# An antibody Fv against the bL12 C-terminal domain-containing protein of Roseiflexus

The starting design was an antibody Fv for which modelling found no reliable way of sitting on its target, a large ribosomal subunit protein bL12 C-terminal domain-containing protein from Roseiflexus. All structures and binding effects here were computed, and experiments might show something different.

Target sequence, possibly a single domain: MDSLERERLSTLMKQVHLLERKVDFLLQHLHLEYQEEEPGLMVRPQIEALLKQGKQIEAIKLYRLETGLGLKEAKDAIEKIDKELKGKR

Starting design: VH: QVQLQQSGAELVKPGASVKLSCKASGYDFILYSMNWVRQRPEQGLEWIGWIIAYIDLEQYNEKFKGKATLTTDTSSSTAYMQLSRLTSEDSAVYFCARGSRVYPLAYWGQGTLVTVSA VL: DIVMTQSPATLSVTPGDRVSLSCRASQSVDFYLHWYQQKSHESPRLLIKYRNQLASGIPSRFSGSGSGSDFTLSINSVEPEDVGVYYCQNSGYLPLTFGAGTKLELK

Predicted structure:
């Protein structure tokens, strides 16, 4: 990772922290509690369709595209979903 | 800001093929699904399939396999649908529509009328 | 394929009326249910996403409710510009499927 990439990462991390604080402030002011959604929920039906077709690699790609998660995290999530689908058969 | 501009009306003979286009602007074309939907006269909407260029993935409604072929040209941000072996039952308005990834179709093109006539 | 059944087929209304449009799925689609409006000679327009979330730019007189296999689109005070056909759409299973539509018209 070159120095430009490290600087961009540091800047992004600071921006994320600032956004988190602003969101927390708004939630407190509005008396709201955020319930964290399961990653990939919006594409879950398409992930399941791909897995039923035996297209695990494609499901991982779609999951990463939607969630922004790394390969290991996405692979683990897809394996869990696949196990759940086979258990419901 | 998101815009989908579809190609003009087509008048074709039975047995022919036609290739419809949908030029996208206002977003990163390869990262979102492009869907195609058919609306025949006095009938509802039928989903044909979708394509996401970034992950080189397309899926079709089984009803349209062999009839429709979805492709993209990422350099021009254009999605294509080829319809083969046209019959009068294929006369319809064909829409392109962008999902977020593959969920609700928030942005629609203006539609392309295809008329199949002897 | 999930069959989406909409009722009534046609609904005649007077501006100011409160109306409800029904959509029933042949099996549970959880919350993966969306509503579209299509006015004469126009493309469909997304109204409600994921059962009850108002799409960007849609007036607050529109709302959605229900879950599983039974869903309702409500318009709490119909305006003349609401004339058109309303479609529900499943995205919980492939293929994506639409209902036959409910036509909303003025008396």
């Amino acid at each position: 990772m070159d120095s430009l990439e490290r600087e961009r990462l540091s800047t992004l991390m600071k921006q994320v922290h600032l956004l988190e604080r602003k969101v927390d402030f708004l939630l407190q002011h509005l008396h709201l509690e955020y319930q964290e959604e399961e990653p990939g929920l919006m594409v879950r039906p398409q992930i399941e369709a791909l897995l039923k077709q035996g297209k695990q690699i494609e499901a991982i790609k779609l999951y990463r595209l939607e969630t922004g998660l790394g390969l290991k995290e996405a692979k683990d999530a897809i394996e869990k979903i696949d196990k759940e689908l086979k258990g419901k058969r | 800001q998101v815009q989908l501009q579809q190609s003009g009306a087509e008048l074709v003979k039975p047995g022919a093929s036609v290739k419809l286009s949908c030029k996208a602007s206002g977003y990163d074309f390869i990262l979102y699904s492009m869907n195609w939907v058919r609306q025949r006269p006095e009938q509802g909407l039928e989903w044909i399939g979708w394509i996401i260029a970034y992950i080189d993935l397309e899926q079709y409604n089984e009803k349209f396999k062999g009839k429709a072929t979805l492709t993209t040209d990422t350099s021009s941000s254009t999605a294509y649908m080829q319809l083969s072996r046209l019959t009068s039952e294929d006369s319809a308005v064909y829409f392109c529509a962008r999902g977020s990834r593959v969920y609700p179709l928030a942005y629609w093109g203006q539609g392309t009328l295809v008329t199949v006539s002897a | 394929d999930i069959v989406m059944t909409q009722s009534p087929a046609t609904l005649s209304v007077t501006p100011g009326d409160r109306v409800s449009l029904s959509c029933r799925a042949s099996q549970s689609v959880d919350f993966y249910l969306h509503w579209y409006q299509q006015k004469s000679h126009e493309s469909p327009r997304l109204l409600i996403k994921y059962r009850n979330q108002l799409a960007s730019g849609i007036p607050s007189r529109f709302s959605g409710s229900g879950s599983g296999s039974d869903f309702t689109l409500s318009i709490n005070s119909v305006e003349p510009e609401d004339v058109g056909v309303y479609y529900c759409q499943n995205s919980g299973y492939l293929p994506l499927t639409f209902g036959a539509g409910t036509k909303l018209e003025l008396k």

Binder residues carry the prefix H: for the heavy chain or L: for the light, and unprefixed residues belong to the target. Numbering is sequential along each chain, not by an antibody scheme. Each trial was made on the running best and compared with it.

## The heavy-chain loops and the base of CDR-L3

Trial 1 changed H:glutamine 59 to methionine and H:valine 102 to glycine, and predicted affinity rose. A credible pose emerged, with H:Met59 of CDR-H2 against Leu50 and H:Gly102 of CDR-H3 grazing Met42, Val43 and Gln46. Methionine is a natural partner for an exposed leucine, and glycine may have freed the loop, but their shares could not be separated. Both entered the running best.

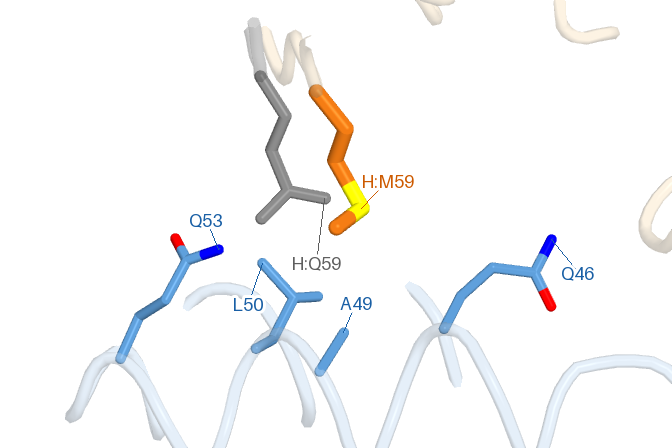
H:glutamine 59 to methionine near Gln46, Ala49, Leu50 and Gln53, with the old side chain gray, the new one orange and target residues blue. The close-ups each come from a single predicted structure, whose polar contacts are dashed; the text follows the consensus of the predictions, so the two can differ.

Trial 2, H:isoleucine 52 to leucine with L:serine 91 to phenylalanine, was predicted to be strongly deleterious. H:Ile52 had rested on Leu65, and L:Ser91 in CDR-L3 had brushed Pro45. The variant had no dependable pose. A ring replacing a small serine could have crowded the interface, though the shifted branch at H:52 may also have mattered.

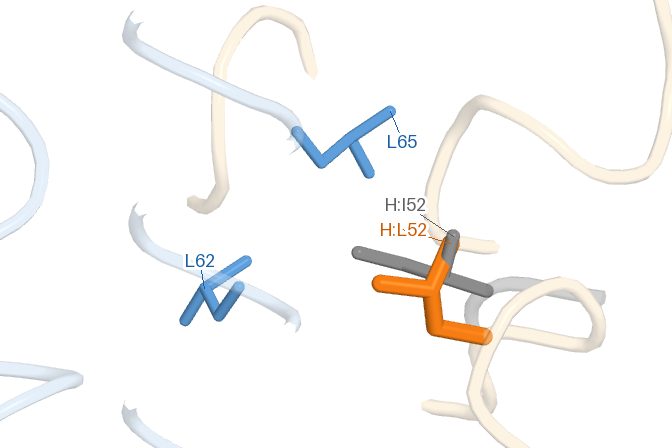
H:isoleucine 52 to leucine, with Leu62 and Leu65.

In trial 3, H:leucine 57 became lysine and H:arginine 101 became lysine, and predicted affinity fell sharply. H:Leu57 had lain against Leu50 and Glu58, while H:Arg101 had leaned on Glu66 and hydrogen-bonded to its backbone. The model could no longer place the binder reliably. One possible cause was a charge brought against nonpolar Leu50, despite the glutamate nearby.

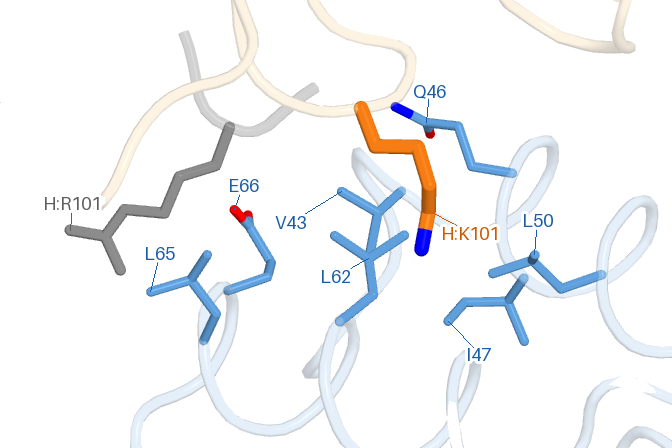
H:arginine 101 to lysine, laid onto the earlier pose near Val43, Leu62, Leu65 and Glu66.

Trial 4 changed only L:serine 91 to glycine, which was predicted to be beneficial. The residue merely traded a faint touch on Pro45 for one on Gln46. Around it, however, the backbone of L:Gly92 gained a hydrogen bond to Gln46, and L:Phe31 and L:Tyr32 settled onto Met42, although H:Arg101 lost its backbone bond to Glu66. Removing the side chain apparently let the light chain sit closer. The glycine was kept.

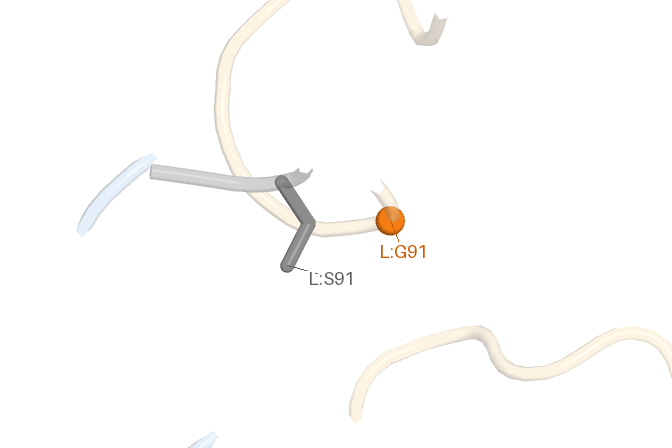
L:serine 91 to glycine, with no target residue near enough to be drawn.

## The light-chain loops and their heavy-chain neighbours

Trial 5 paired H:isoleucine 55 to valine with L:phenylalanine 31 to valine, and was predicted to be very harmful. H:Ile55 had spanned Lys61, Leu62 and Leu65, and L:Phe31 in CDR-L1 had covered Leu41 and Met42. Shortening both probably withdrew nonpolar surface from two patches at once, and no convincing pose remained.

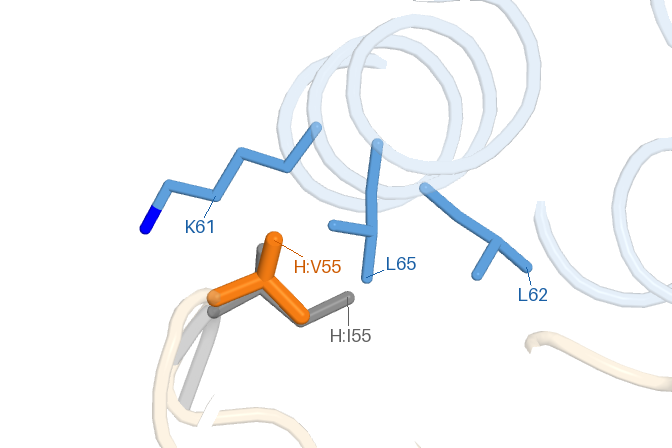
H:isoleucine 55 to valine, beside Lys61, Leu62 and Leu65.

Trial 6 combined H:leucine 57 to histidine, L:tyrosine 32 to tryptophan and L:glycine 92 to methionine; predicted affinity dropped steeply. L:Tyr32 had hydrogen-bonded to the Leu41 backbone while lying on Met42 and Pro45, an arrangement that a larger ring without a hydroxyl might not reproduce. The other substitutions put a polar ring where leucine had met Leu50, and bulk where the backbone had met Gln46. Any of them could have caused the loss of a defined pose.

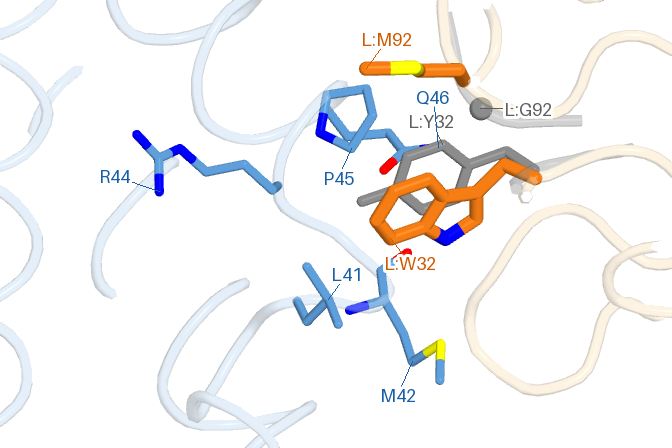
L:tyrosine 32 to tryptophan and L:glycine 92 to methionine, laid onto the earlier pose by Leu41, Met42, Pro45 and Gln46.

In trial 7, L:phenylalanine 31 to methionine alone was predicted to be deleterious. Methionine still reached Leu41 and Met42, but the bond from L:Gly92 to Gln46 disappeared. The flexible chain may have seated the neighbouring loops differently, although the local contacts did not show how.

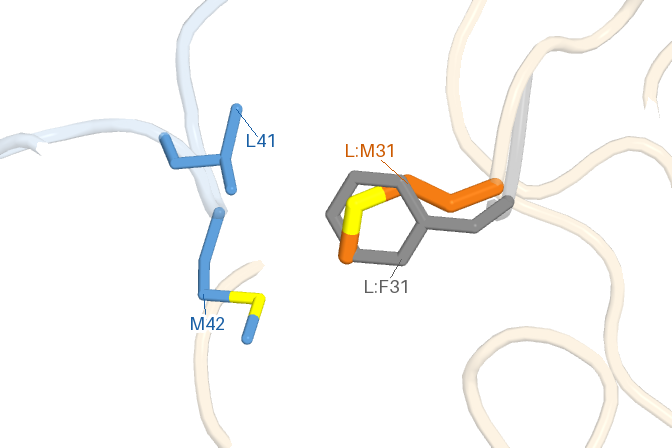
L:phenylalanine 31 to methionine, next to Leu41 and Met42.

Trial 8 made H:arginine 101 to lysine and L:phenylalanine 31 to leucine, a pair predicted to be neutral. The salt bridge that H:Arg101 had by then formed with Glu66 gave way to simple contact, and L:Leu31 kept Leu41 but not Met42. Neither lost contact seemed essential, which cast suspicion on H:Lys57 in trial 3. The running best was unchanged.

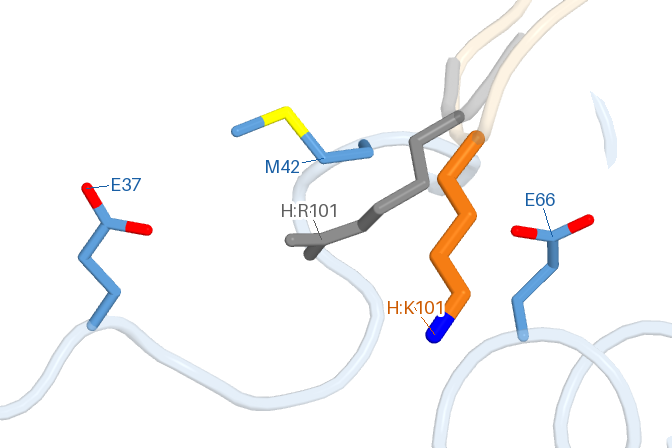
H:arginine 101 to lysine, with Glu37, Met42 and Glu66.

With the single substitution of trial 9, L:glycine 92 to tryptophan, predicted affinity fell heavily. Glycine had offered its backbone to Gln46, whereas the variant found no reliable placement. The site probably lacked room for an indole, or required a backbone shape that favors glycine. Either reading also fitted the methionine of trial 6.

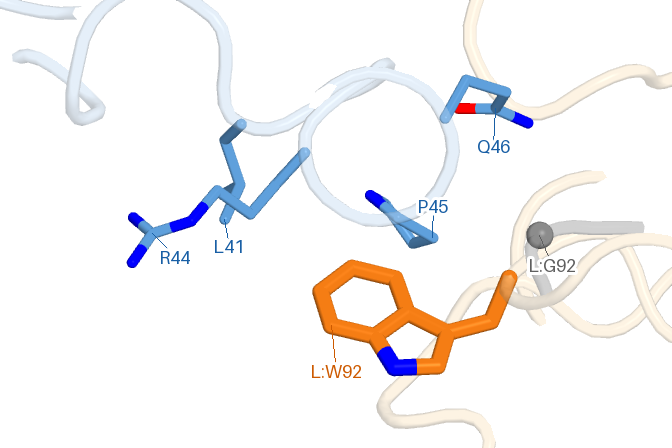
L:glycine 92 to tryptophan, laid onto the earlier pose near Leu41, Arg44, Pro45 and Gln46.

Trial 10 changed L:phenylalanine 31 to tyrosine, L:tyrosine 32 to glutamate and L:tyrosine 93 to histidine, and was predicted to be severely deleterious. The three original rings had covered Leu41, Met42 and Pro45. All the replacements were more polar, and the pose became uncertain. A carboxylate on this nonpolar patch was the likeliest problem, though it was not tested alone.

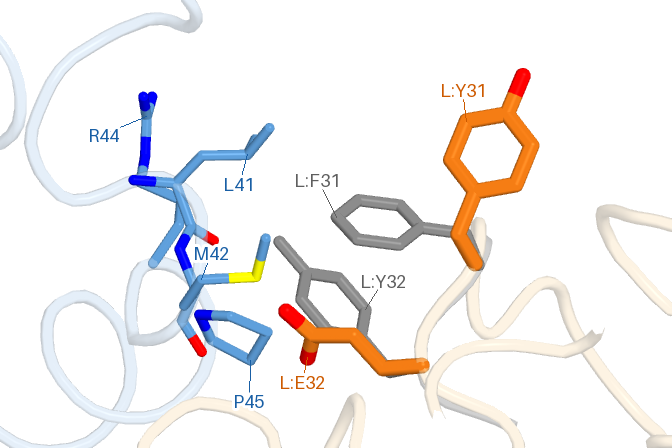
L:tyrosine 32 to glutamate and L:phenylalanine 31 to tyrosine, laid onto the earlier pose by Leu41, Met42, Arg44 and Pro45.

## CDR-H2, CDR-H3 and the loops around Gln46

Trial 11 took H:tyrosine 54 to leucine, H:methionine 59 to glutamine and L:glycine 91 to serine, and predicted affinity fell. H:Leu54 only skimmed Leu65, where tyrosine had packed, and H:Ile55 lost that residue too. H:Gln59 kept Leu50 and added a hydrogen bond to Gln53, which did not rescue the variant. With L:Ser91 back near Pro45, the L:Gly92 bond to Gln46 and the L:Phe31 contact with Met42 vanished, undoing gains from trial 4.

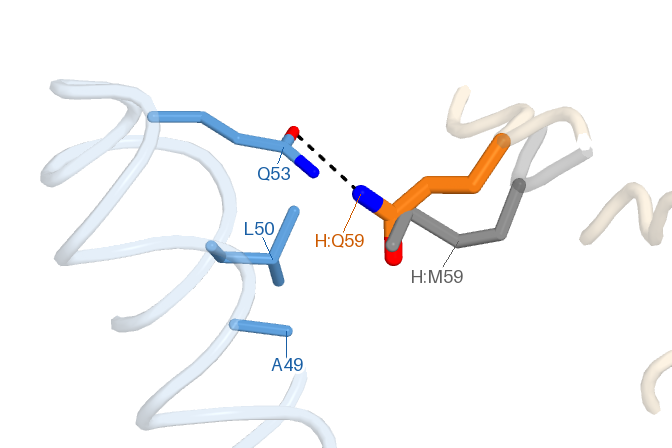
H:methionine 59 to glutamine, with Ala49, Leu50 and Gln53.

In trial 12, H:glycine 102 to threonine and H:tyrosine 103 to lysine were together predicted to be highly harmful. The glycine had lightly touched Met42 and Glu66, and the tyrosine had lain on Gln46. No trustworthy pose survived, perhaps because lysine could not supply the flat face of a ring, or because threonine altered the loop.

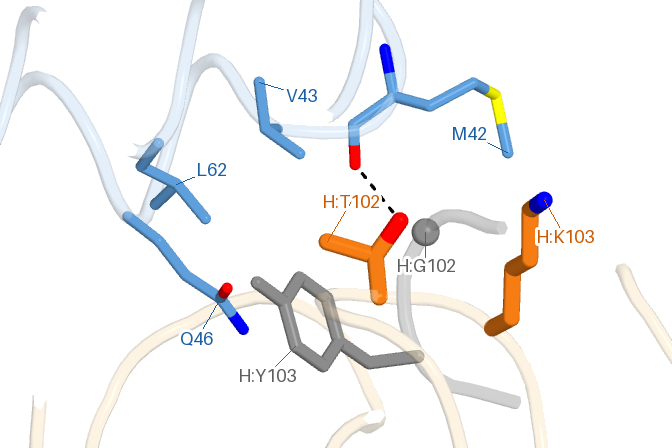
H:glycine 102 to threonine and H:tyrosine 103 to lysine, among Met42, Val43, Gln46 and Leu62.

Trial 13 introduced H:tyrosine 103 to phenylalanine, L:phenylalanine 31 to isoleucine and L:tyrosine 50 to proline, and the set was predicted to be helpful. H:Phe103 held Gln46 and added Val43, plausibly because a ring without a hydroxyl suited that nonpolar neighbour. L:Ile31 retained only Leu41, while L:Pro50 in CDR-L2 met Met42 as tyrosine had. None could be credited alone, and all three were carried forward.

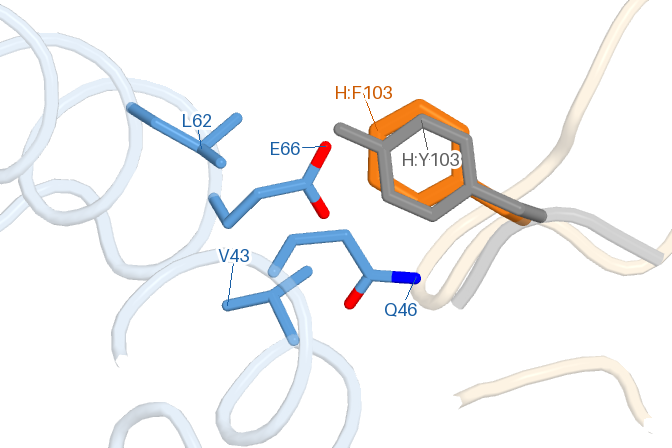
H:tyrosine 103 to phenylalanine, near Val43, Gln46, Leu62 and Glu66.

Trial 14, H:glycine 102 to arginine with L:tyrosine 93 to threonine, brought a large fall in predicted affinity. Where glycine had made only faint contacts, arginine lay on Met42 and formed a salt bridge with Glu66, and L:Leu94 gained Ala49. Yet L:Thr93 gave up Pro45 without finding a steady partner, and L:Gly92 lost its bond to Gln46. The new ion pair apparently could not offset the disturbance to CDR-L3.

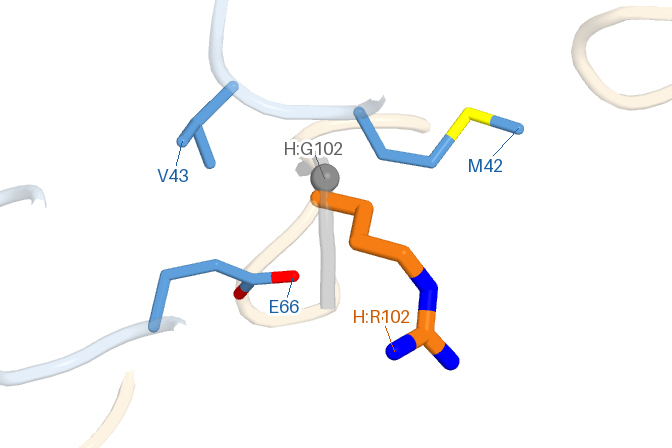
H:glycine 102 to arginine, with Met42, Val43 and Glu66.

Trial 15 changed H:arginine 101 to histidine, L:tyrosine 32 to isoleucine and L:glycine 91 to leucine, and was predicted to be strongly harmful. H:His101 hydrogen-bonded to Glu66, but the salt bridge that arginine had been making with Glu37 was gone. L:Ile32 touched Leu41 and Met42 without the backbone bond or Pro45, and L:Leu91 grazed Met42 and Pro45 instead of Gln46.

L:Ile31, L:Gly92 and L:Tyr93 all lost contacts, while H:Trp50 and H:Met59 gained some around Gln46. This suggested that the Fv had shifted at the light chain's expense.

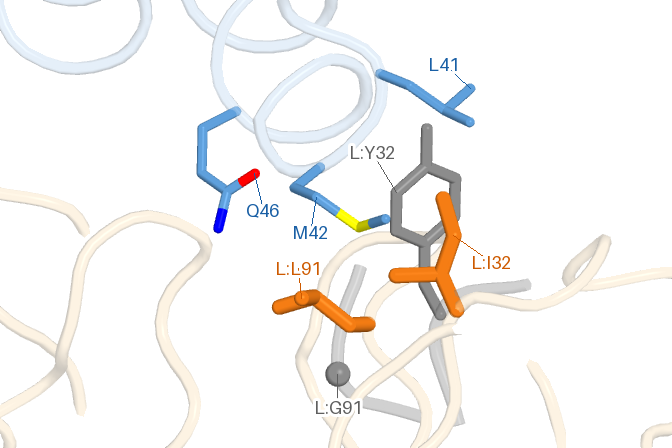
L:tyrosine 32 to isoleucine and L:glycine 91 to leucine, with the old binder laid onto the new pose by Leu41, Met42 and Gln46.

In trial 16, H:glycine 102 to valine with L:arginine 51 to glutamate was predicted to be harmless, though no better. H:Val102 packed against Gln46 and Leu62, and H:Arg101 gained Val43 and Leu65. Against that, H:Phe103 lost Val43, L:Tyr32 lost Met42, and L:Glu51 put a like charge near Glu37, which arginine had only brushed. Gains and losses may have cancelled, so glycine was not obligatory at H:102. Neither substitution was retained.

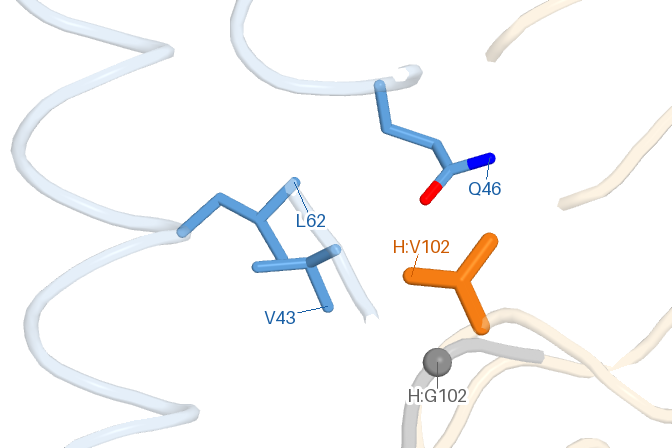
H:glycine 102 to valine, with the old binder laid onto the new pose near Val43, Gln46 and Leu62.

Trial 17 changed H:leucine 57 to valine and L:tyrosine 93 to histidine, and predicted affinity rose. Valine kept both Leu50 and Glu58, while histidine left Pro45 and just reached Lys52. CDR-H2 resettled: H:Trp50 gained Gln46, H:Tyr54 gained Lys61 and H:Ile55 gained Leu50, as H:Ile55 left Leu62 and both it and H:Ile52 left Leu65. The shorter valine may have allowed this, but the contacts did not clearly explain the gain. Both substitutions were kept.

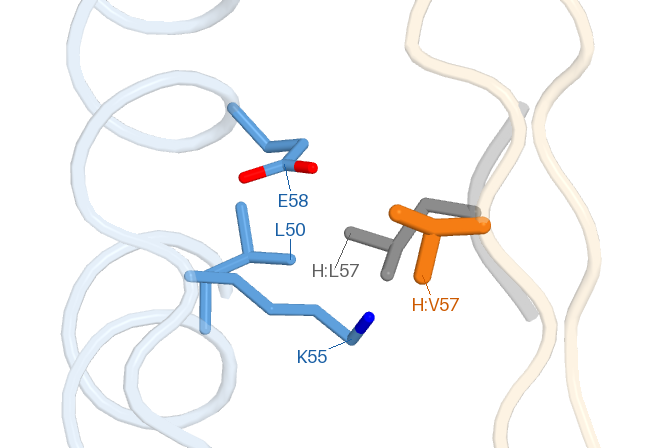
H:leucine 57 to valine, with the old binder laid onto the new pose beside Leu50, Lys55 and Glu58.

## The whole interface

The design from trial 17 was the best overall, with a confidently modelled interface and far better predicted binding than the start. It carried H:Val57, H:Met59, H:Gly102, H:Phe103, L:Ile31, L:Pro50, L:Gly91 and L:His93.

Final design: VH: QVQLQQSGAELVKPGASVKLSCKASGYDFILYSMNWVRQRPEQGLEWIGWIIAYIDVEMYNEKFKGKATLTTDTSSSTAYMQLSRLTSEDSAVYFCARGSRGFPLAYWGQGTLVTVSA VL: DIVMTQSPATLSVTPGDRVSLSCRASQSVDIYLHWYQQKSHESPRLLIKPRNQLASGIPSRFSGSGSGSDFTLSINSVEPEDVGVYYCQNGGHLPLTFGAGTKLELK

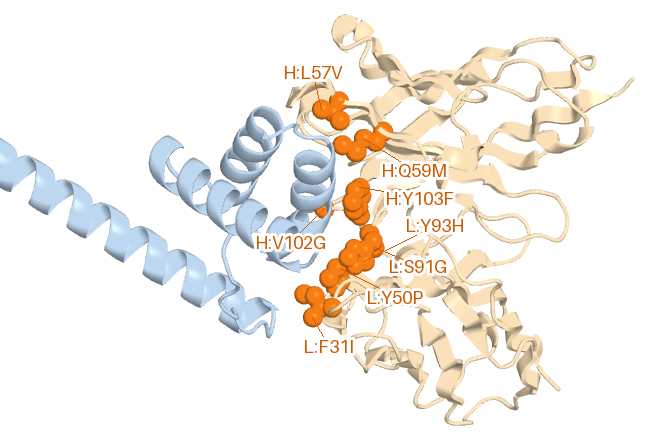
The final complex, with the target pale blue, the binder pale orange and side chains that differ from the start as orange spheres.

The predictions favored nonpolar cover for the target's helical surface. H:Ile55, H:Val57 and H:Met59 gathered around Leu50, while H:Leu31 and H:Tyr54 covered Leu65. On the light-chain side, L:Ile31 met Leu41, L:Pro50 met Met42 and L:Leu94 met Ala49. L:Tyr32 both packed on Arg44 and Pro45 and bonded to the Leu41 backbone, and every variant replacing it fared much worse, though always alongside other substitutions.

Around Gln46, the models favored rings at H:50 and H:103, with glycines that let loops approach closely. The evidence for glycine was firmest at L:91 and L:92, where single substitutions isolated the effect, even though the final backbone bond to Gln46 came from H:Gly102. Arginine at H:101 suited Glu37 and Glu66, and lysine seemed tolerable there.

The predictions argued against bulk at L:91 and L:92 and against methionine at L:31. Less certainly, they disfavored charge at H:57, H:103 or L:32, shortening H:55 and L:31 to valine together, and adding a salt bridge or hydrogen bond at the cost of the surrounding fit.